User: Which surface of the target, a PilZ domain-containing protein from Bacillaceae, does this 92-residue minibinder cover?

Target: MYYKRNESYRFVFHQPVAGKLTRSETYSKVTTDVEVLDVSNQGAKLFCPNTVNLKKHTNIFLSFRLNTALFQAAGVIVWIKKYPRSCELGVHLNTDEEYKESMTRELKQIAKKATKNK

Starting binder: QSARERFLAAAERAGGDPEERVRFYLDVLEEIAAEEEGEDPEVAALIRRLIEKIREKGLDLPEEAHQYIMVEIQDPDADLREMYEDLLDYLQ

A model of the two together, with the target as the first chain:
Amino acid sequence: MYYKRNESYRFVFHQPVAGKLTRSETYSKVTTDVEVLDVSNQGAKLFCPNTVNLKKHTNIFLSFRLNTALFQAAGVIVWIKKYPRSCELGVHLNTDEEYKESMTRELKQIAKKATKNK
Amino acid sequence: QSARERFLAAAERAGGDPEERVRFYLDVLEEIAAEEEGEDPEVAALIRRLIEKIREKGLDLPEEAHQYIMVEIQDPDADLREMYEDLLDYLQ
């Protein structure tokens, strides 16, 4: 993915972050374990390690932790890359200023630790 | 424009190319060092040490260092002096 003028910076995790992806099906909500591969202030790239039937434009709710801070946001799947037993998802997240400030704070700690662990 | 805006613009110009990115970052660092020479010579000297270290590494700035820069410049309260110190320590 290329950076363009005015796009949010994506932070790529050295170790993927465990998360939970929730969506509505018929009469139930389904929660699936995912890995958060990268994040920005308005999005995330996810890896789903099982064969779930996910579709572009599905409304979702994403939950994950950075350090001890909980991050939760509603959003939508904007792209899917399918593999035989897994998929990668690009999601757009509806975030507010508190989410963005907390994200910056937590990512700063993570990035600083990475520069200390040669 | 602020140091933060210049680092962001440098990363955007590079378009994800690590070789162009480090070249553009060096340009920004040299500009900031020149500006700091009159205001805070210790910061200027620190930045010049960082420039020298990056050149010693063959213009190789690891992805972790790039991501640290990008997160730090998005924090309006970040202390860029601390960022330069951390980067220098990392590249040792």

Reply: It covers a loop bearing the target's Tyr9, Phe11 and Val12, and a lysine-rich helical stretch from Leu107 to Lys116. The binder's fourth helix spans both, while its fifth lies against the lysine-rich stretch. All structures and outcomes here are computed, with no experimental measurement behind them.

User: In the model, does E12A/V71T/D86S/Q92V tighten or loosen the starting complex?

Reply: It loosens the modelled complex, leaving no reliable placement. Binder Val71 sits against target Phe11, Leu107 and Lys108, where threonine's hydroxyl may be unwelcome. Serine also removes the charge pairing binder Asp86 with target Lys112 and Lys116, so the cause is uncertain.

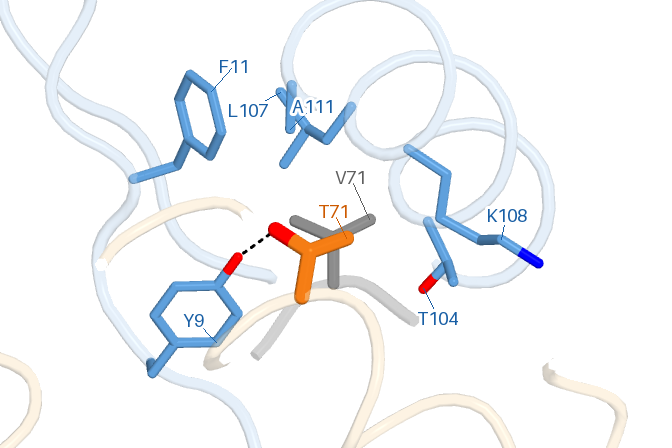
V71T near target Phe11, Leu107 and Lys108, with the old side chain gray, the new one orange and target residues blue. Throughout, dashed lines are the polar contacts of just the one model drawn; the discussion ignores those that don't recur across predictions.

User: Is Q74D a good or bad idea for binding?

Reply: A bad idea here: predicted binding drops, and the docking becomes uncertain. Binder Gln74 only grazes target Tyr9 and Asn41, which hardly explains the loss.

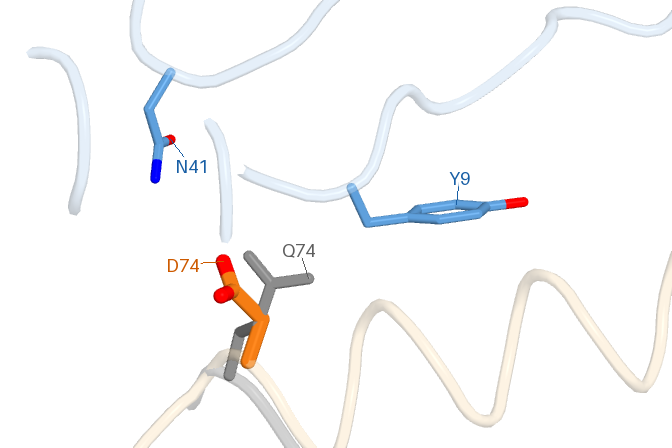
Q74D beside target Tyr9 and Asn41.

User: Is D27E/H66E/D77N/Y90A deleterious to binding?

Reply: No, it is predicted to be advantageous and becomes the current lead. Binder Ala90 keeps tyrosine's contact with target Thr115 but releases Lys118, while binder Glu64 gains a backbone hydrogen bond to Thr115. The smaller side chain may let the binder settle differently, though no substitution is isolated.

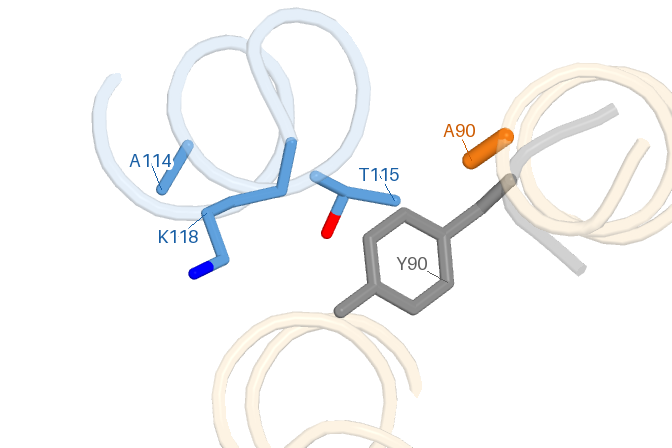
Y90A near target Ala114, Thr115 and Lys118.

User: Does E64N gain or lose affinity against the current lead?

Reply: It loses a great deal of predicted affinity, and no dependable complex emerges. Binder Glu64 rests on target Ala114 and makes that backbone bond to Thr115. Asparagine is shorter and neutral, and either difference could matter beside this positively charged helix.

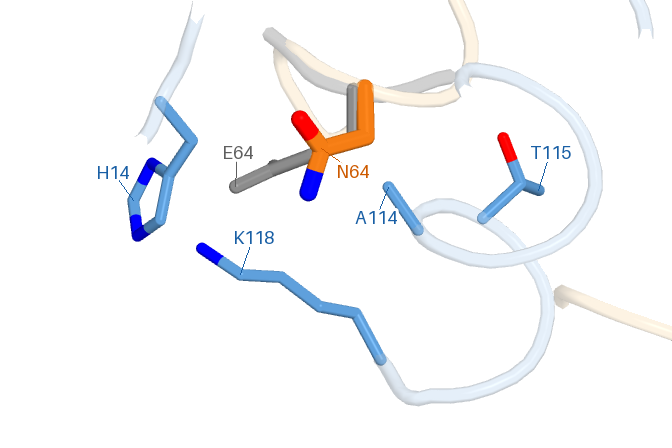
E64N near target His14, Ala114 and Thr115.

User: Could E64M/Q67S/M70F/V71W boost binding?

Reply: No, it is expected to reduce binding sharply, with no convincing arrangement left. Binder Gln67 hydrogen-bonds to target Tyr9 and the Val12 backbone, a span serine probably cannot cover. Tryptophan may also crowd Val71's niche, and binder position 64 again loses its charge.

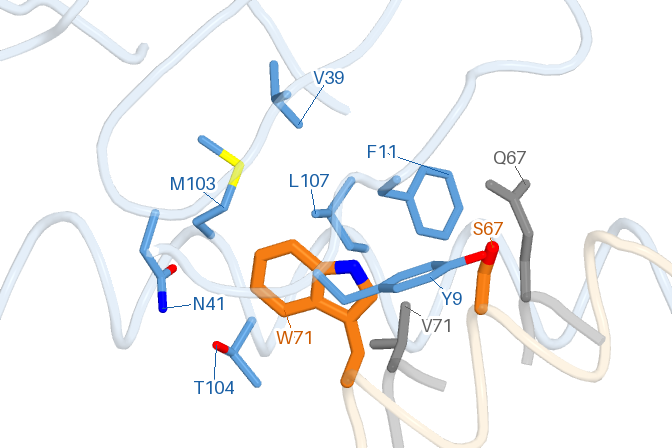
V71W and Q67S near target Tyr9, Phe11 and Leu107.

User: Does D86V tighten or loosen the modelled complex?

Reply: It tightens the predicted complex and becomes the current lead. Binder residue 86 gives up its salt bridge to target Lys116 but still lies against it. Lysine has a long hydrocarbon stem, which valine may cover without the cost of stripping water from a charge.

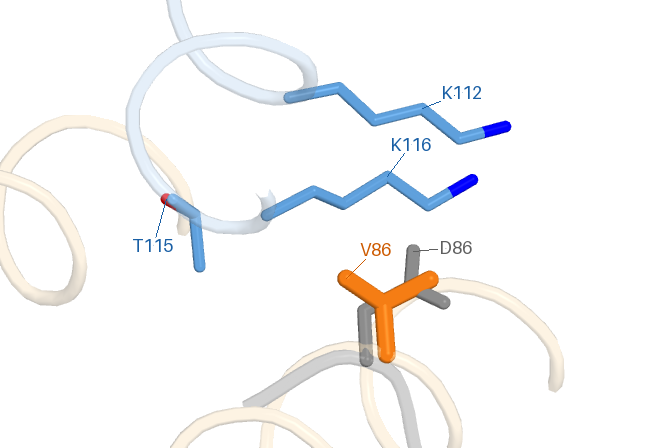
D86V beside target Lys112, Thr115 and Lys116.

User: A65Q/E72N/Q74K/D75E: good idea or bad?

Reply: Bad; computed binding drops. Binder Asn72 lacks glutamate's salt bridge to target Lys108, and Glu75 keeps its own bridge but loses aspartate's close fit against target Thr104 and Lys108. Binder Lys74 adds positive charge nearby, which may compound the loss.

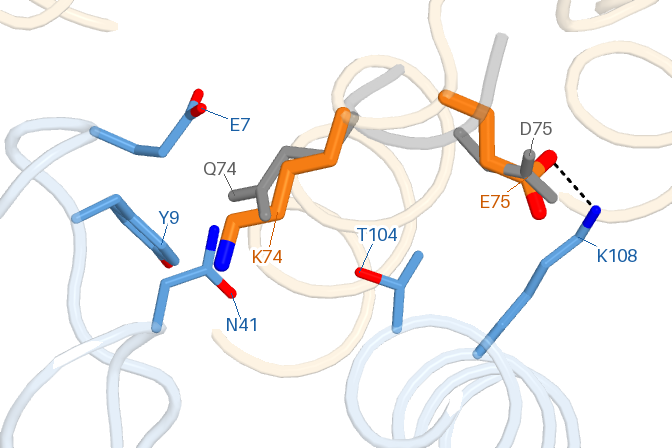
D75E and Q74K near target Tyr9, Thr104 and Lys108.

User: Is A9E/E19K/F24Y/Q74D harmful?

Reply: No, the predictions find it advantageous, and it becomes the current lead. None of the four new binder residues touches the target consistently, so contacts do not explain the gain. Q74D fares badly alone in an earlier design, so its effect may depend on the surrounding sequence.

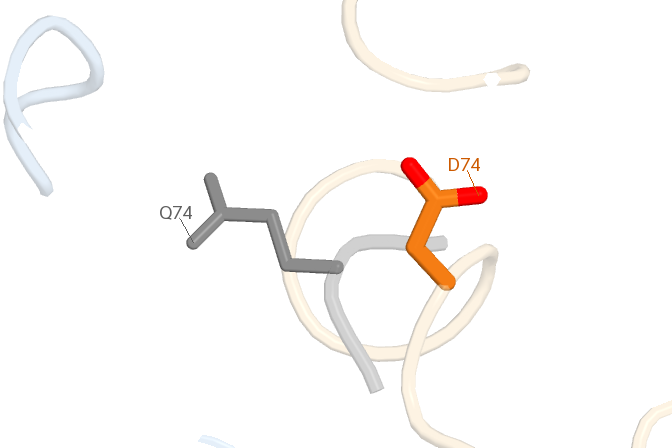
Q74D with the old binder laid onto the new pose and no target residue close enough to draw.

User: Does V71L/E72P/V86L/A90V gain or lose affinity?

Reply: It loses heavily in the prediction, which finds no trustworthy binding position. Proline at binder position 72 likely distorts the fourth helix and removes an acid facing target Lys108. The other substitutions all enlarge side chains already touching the target, risking crowding.

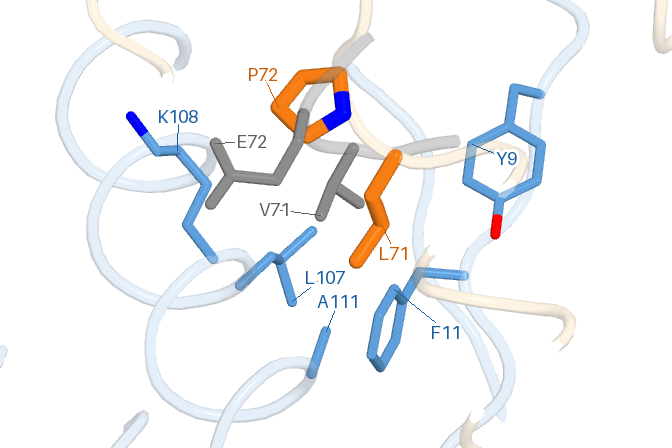
V71L and E72P near target Phe11 and Lys108, with the variant laid onto the earlier design's pose.

User: Could K19A/A65R/Q67R/V71L strengthen binding?

Reply: No, predicted binding falls steeply and the placement is unresolved. Arginine probably cannot reproduce binder Gln67's hydrogen bonds to the target loop, and both arginines bring positive charge toward a lysine-rich surface. Leucine may also fit poorly against target Phe11.

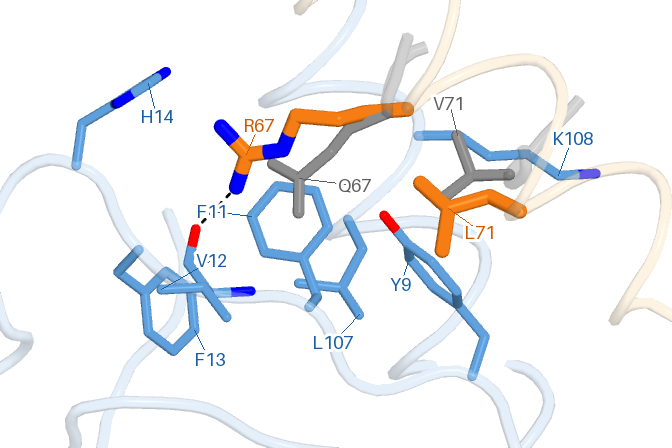
Q67R and V71L near target Tyr9, Phe11 and Val12.

User: Does G15A/Y25F/I32V/D89E tighten or loosen the complex?

Reply: It tightens the modelled complex and becomes the current lead. The binder now engages the target's N-terminus more extensively: Ala15 meets target Tyr2, Phe25 meets target Met1, and binder Leu8 and Ala11 contact target Tyr3, Ala11 adding a backbone-to-backbone hydrogen bond. An added methyl and a removed hydroxyl plausibly suit these greasy partners, though neither is tested alone.

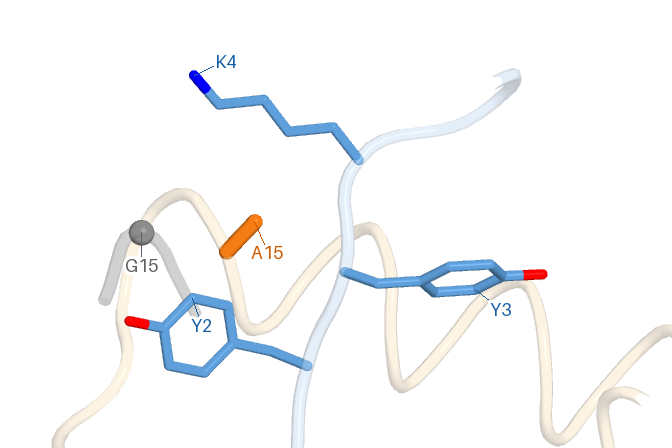
G15A near target Tyr2 and Tyr3, with the old binder laid onto the new pose.

User: Is A15G/E66A/E72F/E89D a good idea?

Reply: A bad one; predicted binding drops sharply and the binder shifts. Gly15 lets go of target Tyr2, Ala66 loses glutamate's hydrogen bond to the target's Met1 backbone, and Phe72 touches target Lys108 without pairing its charge. A new salt bridge from binder Asp89 to target Lys116 does not compensate.

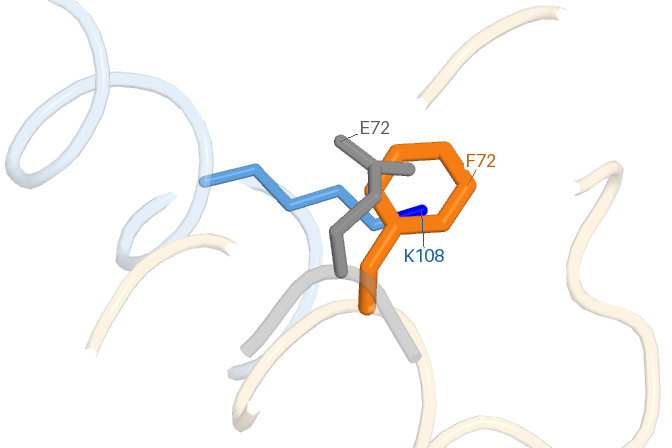
E72F beside target Lys108.

User: Is A15G/A65F/M70F/E89L detrimental?

Reply: Yes, strongly so in the model. Binder Gly15 only brushes target Tyr2, Phe70 loses methionine's contact with that tyrosine, and the backbone bond to target Tyr3 disappears. Binder Phe65 gains contact with target Thr115, but the weakened N-terminal grip seems to outweigh it.

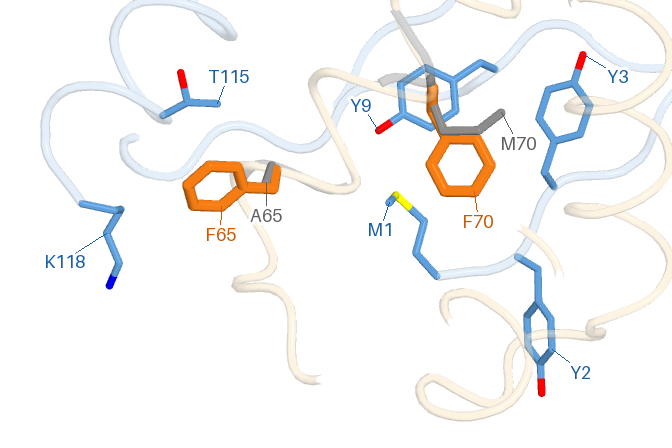
M70F and A65F near target Tyr2, Tyr3, Tyr9 and Thr115.

User: Does E66K/Y68F/D75L/E82N gain or lose affinity?

Reply: It loses much of its predicted affinity, and the model cannot place it securely. Binder Asp75 and Glu82 form salt bridges with target Lys108 and Lys112, which neutral replacements cannot do. The charge at binder position 66, beside target Met1, also reverses. Tyr68's lost hydroxyl cannot be judged separately.

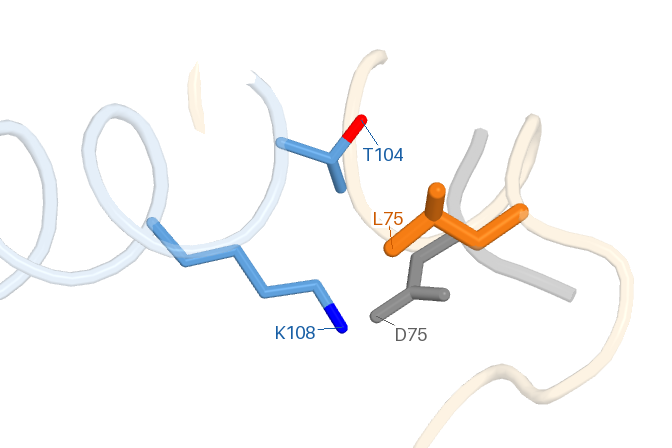
D75L beside target Thr104 and Lys108.

User: Could F25L/E66H/D74Q/A90Y improve binding?

Reply: No, it is expected to reduce binding. Binder Tyr90 regains target Lys118 and Gln74 rests on target Tyr9, but Leu25 and His66 both lose target Met1, and the backbone bond to Tyr3 goes too. Holding the N-terminus appears to matter more than those additions.

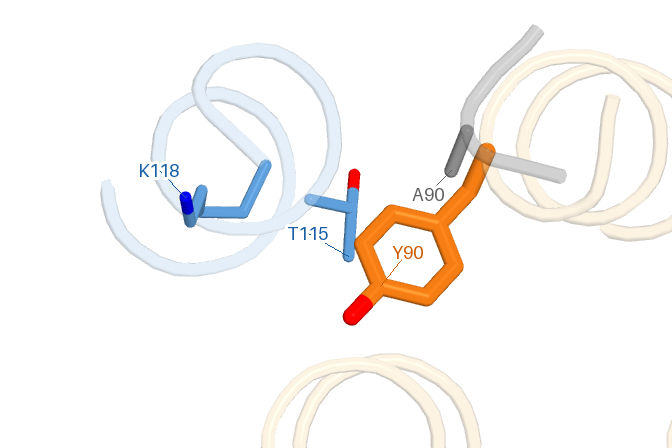
A90Y beside target Thr115 and Lys118.

User: Does E64D tighten or loosen the complex?

Reply: Neither; the modelled strength is about unchanged, and the current lead stays. Binder Asp64 keeps the backbone bond to target Thr115 and adds a hydrogen bond to target His14, while binder Ala15 loses target Tyr2. Aspartate is tolerated where similarly sized asparagine is not, suggesting that charge matters more than length, although the backgrounds differ.

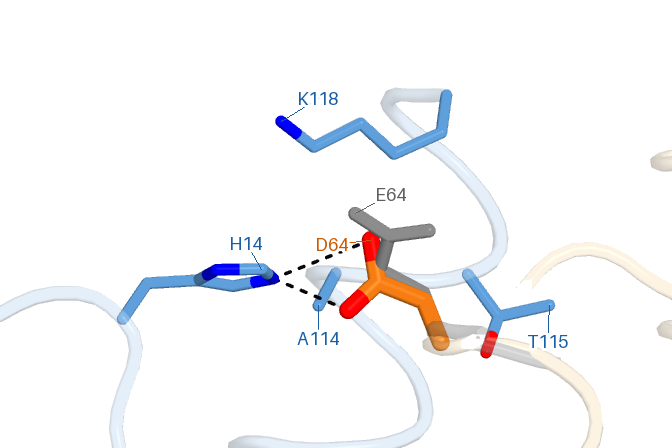
E64D near target His14, Ala114, Thr115 and Lys118.

User: F25S/E66G/M70F/E89D: good or bad for binding?

Reply: Bad; predicted binding falls a long way, and the binder moves. Ser25 and Gly66 lose target Met1, while Phe70 keeps only target Tyr9, where methionine also reaches Met1, Tyr2 and Tyr3. A rigid ring may follow this surface less well than a flexible chain.

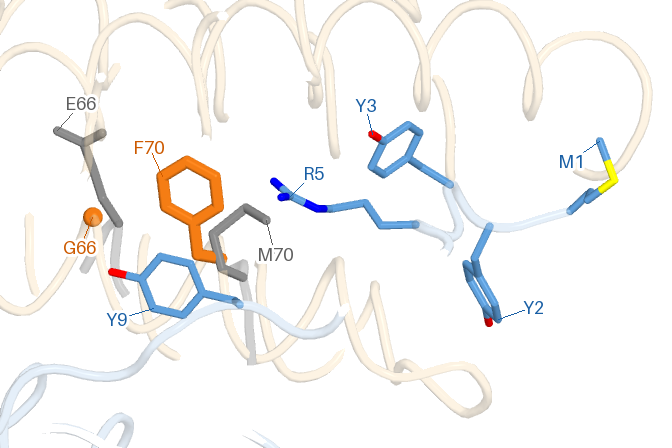
M70F and E66G near target Met1, Tyr2, Tyr3 and Tyr9.

User: Is Q67I/I69Y/M70R/D75W deleterious?

Reply: Yes, severely in the prediction, with no credible docking. Isoleucine cannot make binder Gln67's side-chain hydrogen bonds, arginine puts a charge among the target's tyrosines, and tryptophan cannot replace binder Asp75's salt bridge to target Lys108. Any of these could contribute.

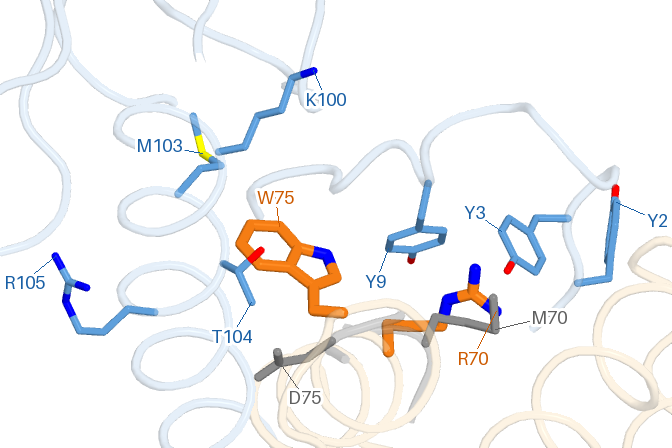
D75W and M70R near target Tyr3, Tyr9 and Thr104, with the variant laid onto the earlier design's pose.

User: Which design is best overall, and what does this target want?

Reply: The best comes from the G15A/Y25F/I32V/D89E round and also carries D27E/H66E/D77N/Y90A, D86V and A9E/E19K/F24Y/Q74D. Its predicted binding is far better than the start's, with a confidently modelled interface.

Final binder: QSARERFLEAAERAAGDPKERVRYFLEVLEEVAAEEEGEDPEVAALIRRLIEKIREKGLDLPEEAEQYIMVEIDDPNADLREMYEVLLEALQ

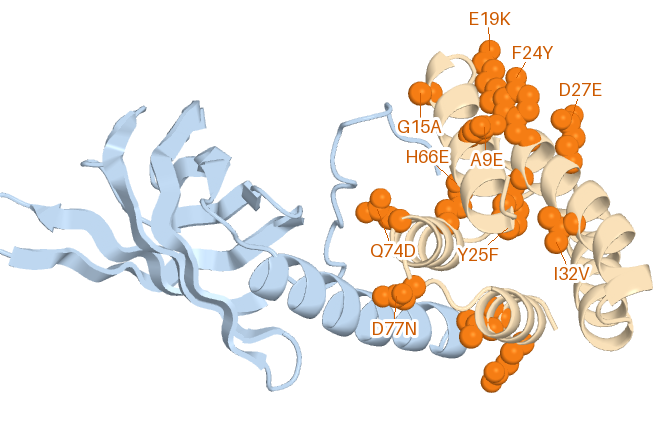
The whole final complex, with the target pale blue, the binder pale orange and side chains that differ from the start as orange spheres.

The predictions favor a fourth helix with Gln67 hydrogen-bonding to the target's Tyr9 and Val12, compact Val71 against its Phe11 and Leu107, and flexible Met70 among its tyrosines. They favor enclosing the target's N-terminus, with binder Ala11 and Ala15 against its Tyr3 and Tyr2, and binder Phe25 and Glu66 at its Met1.

Along the target's helix, they favor acids at binder positions 72 and 75 for Lys108, at 82 for Lys112, and at 64 near Ala114. Small nonpolar residues suit binder positions 86 and 90, against the target's Lys116 and Thr115.

Designs fare worse in the model when they replace binder Gln67, Met70 or Val71, neutralize the acids at 64, 72, 75 or 82, or loosen the hold on the target's N-terminus. Most of that evidence comes from combined substitutions, so the clearest single lessons are to use valine at binder position 86 and avoid losing the acid at 64.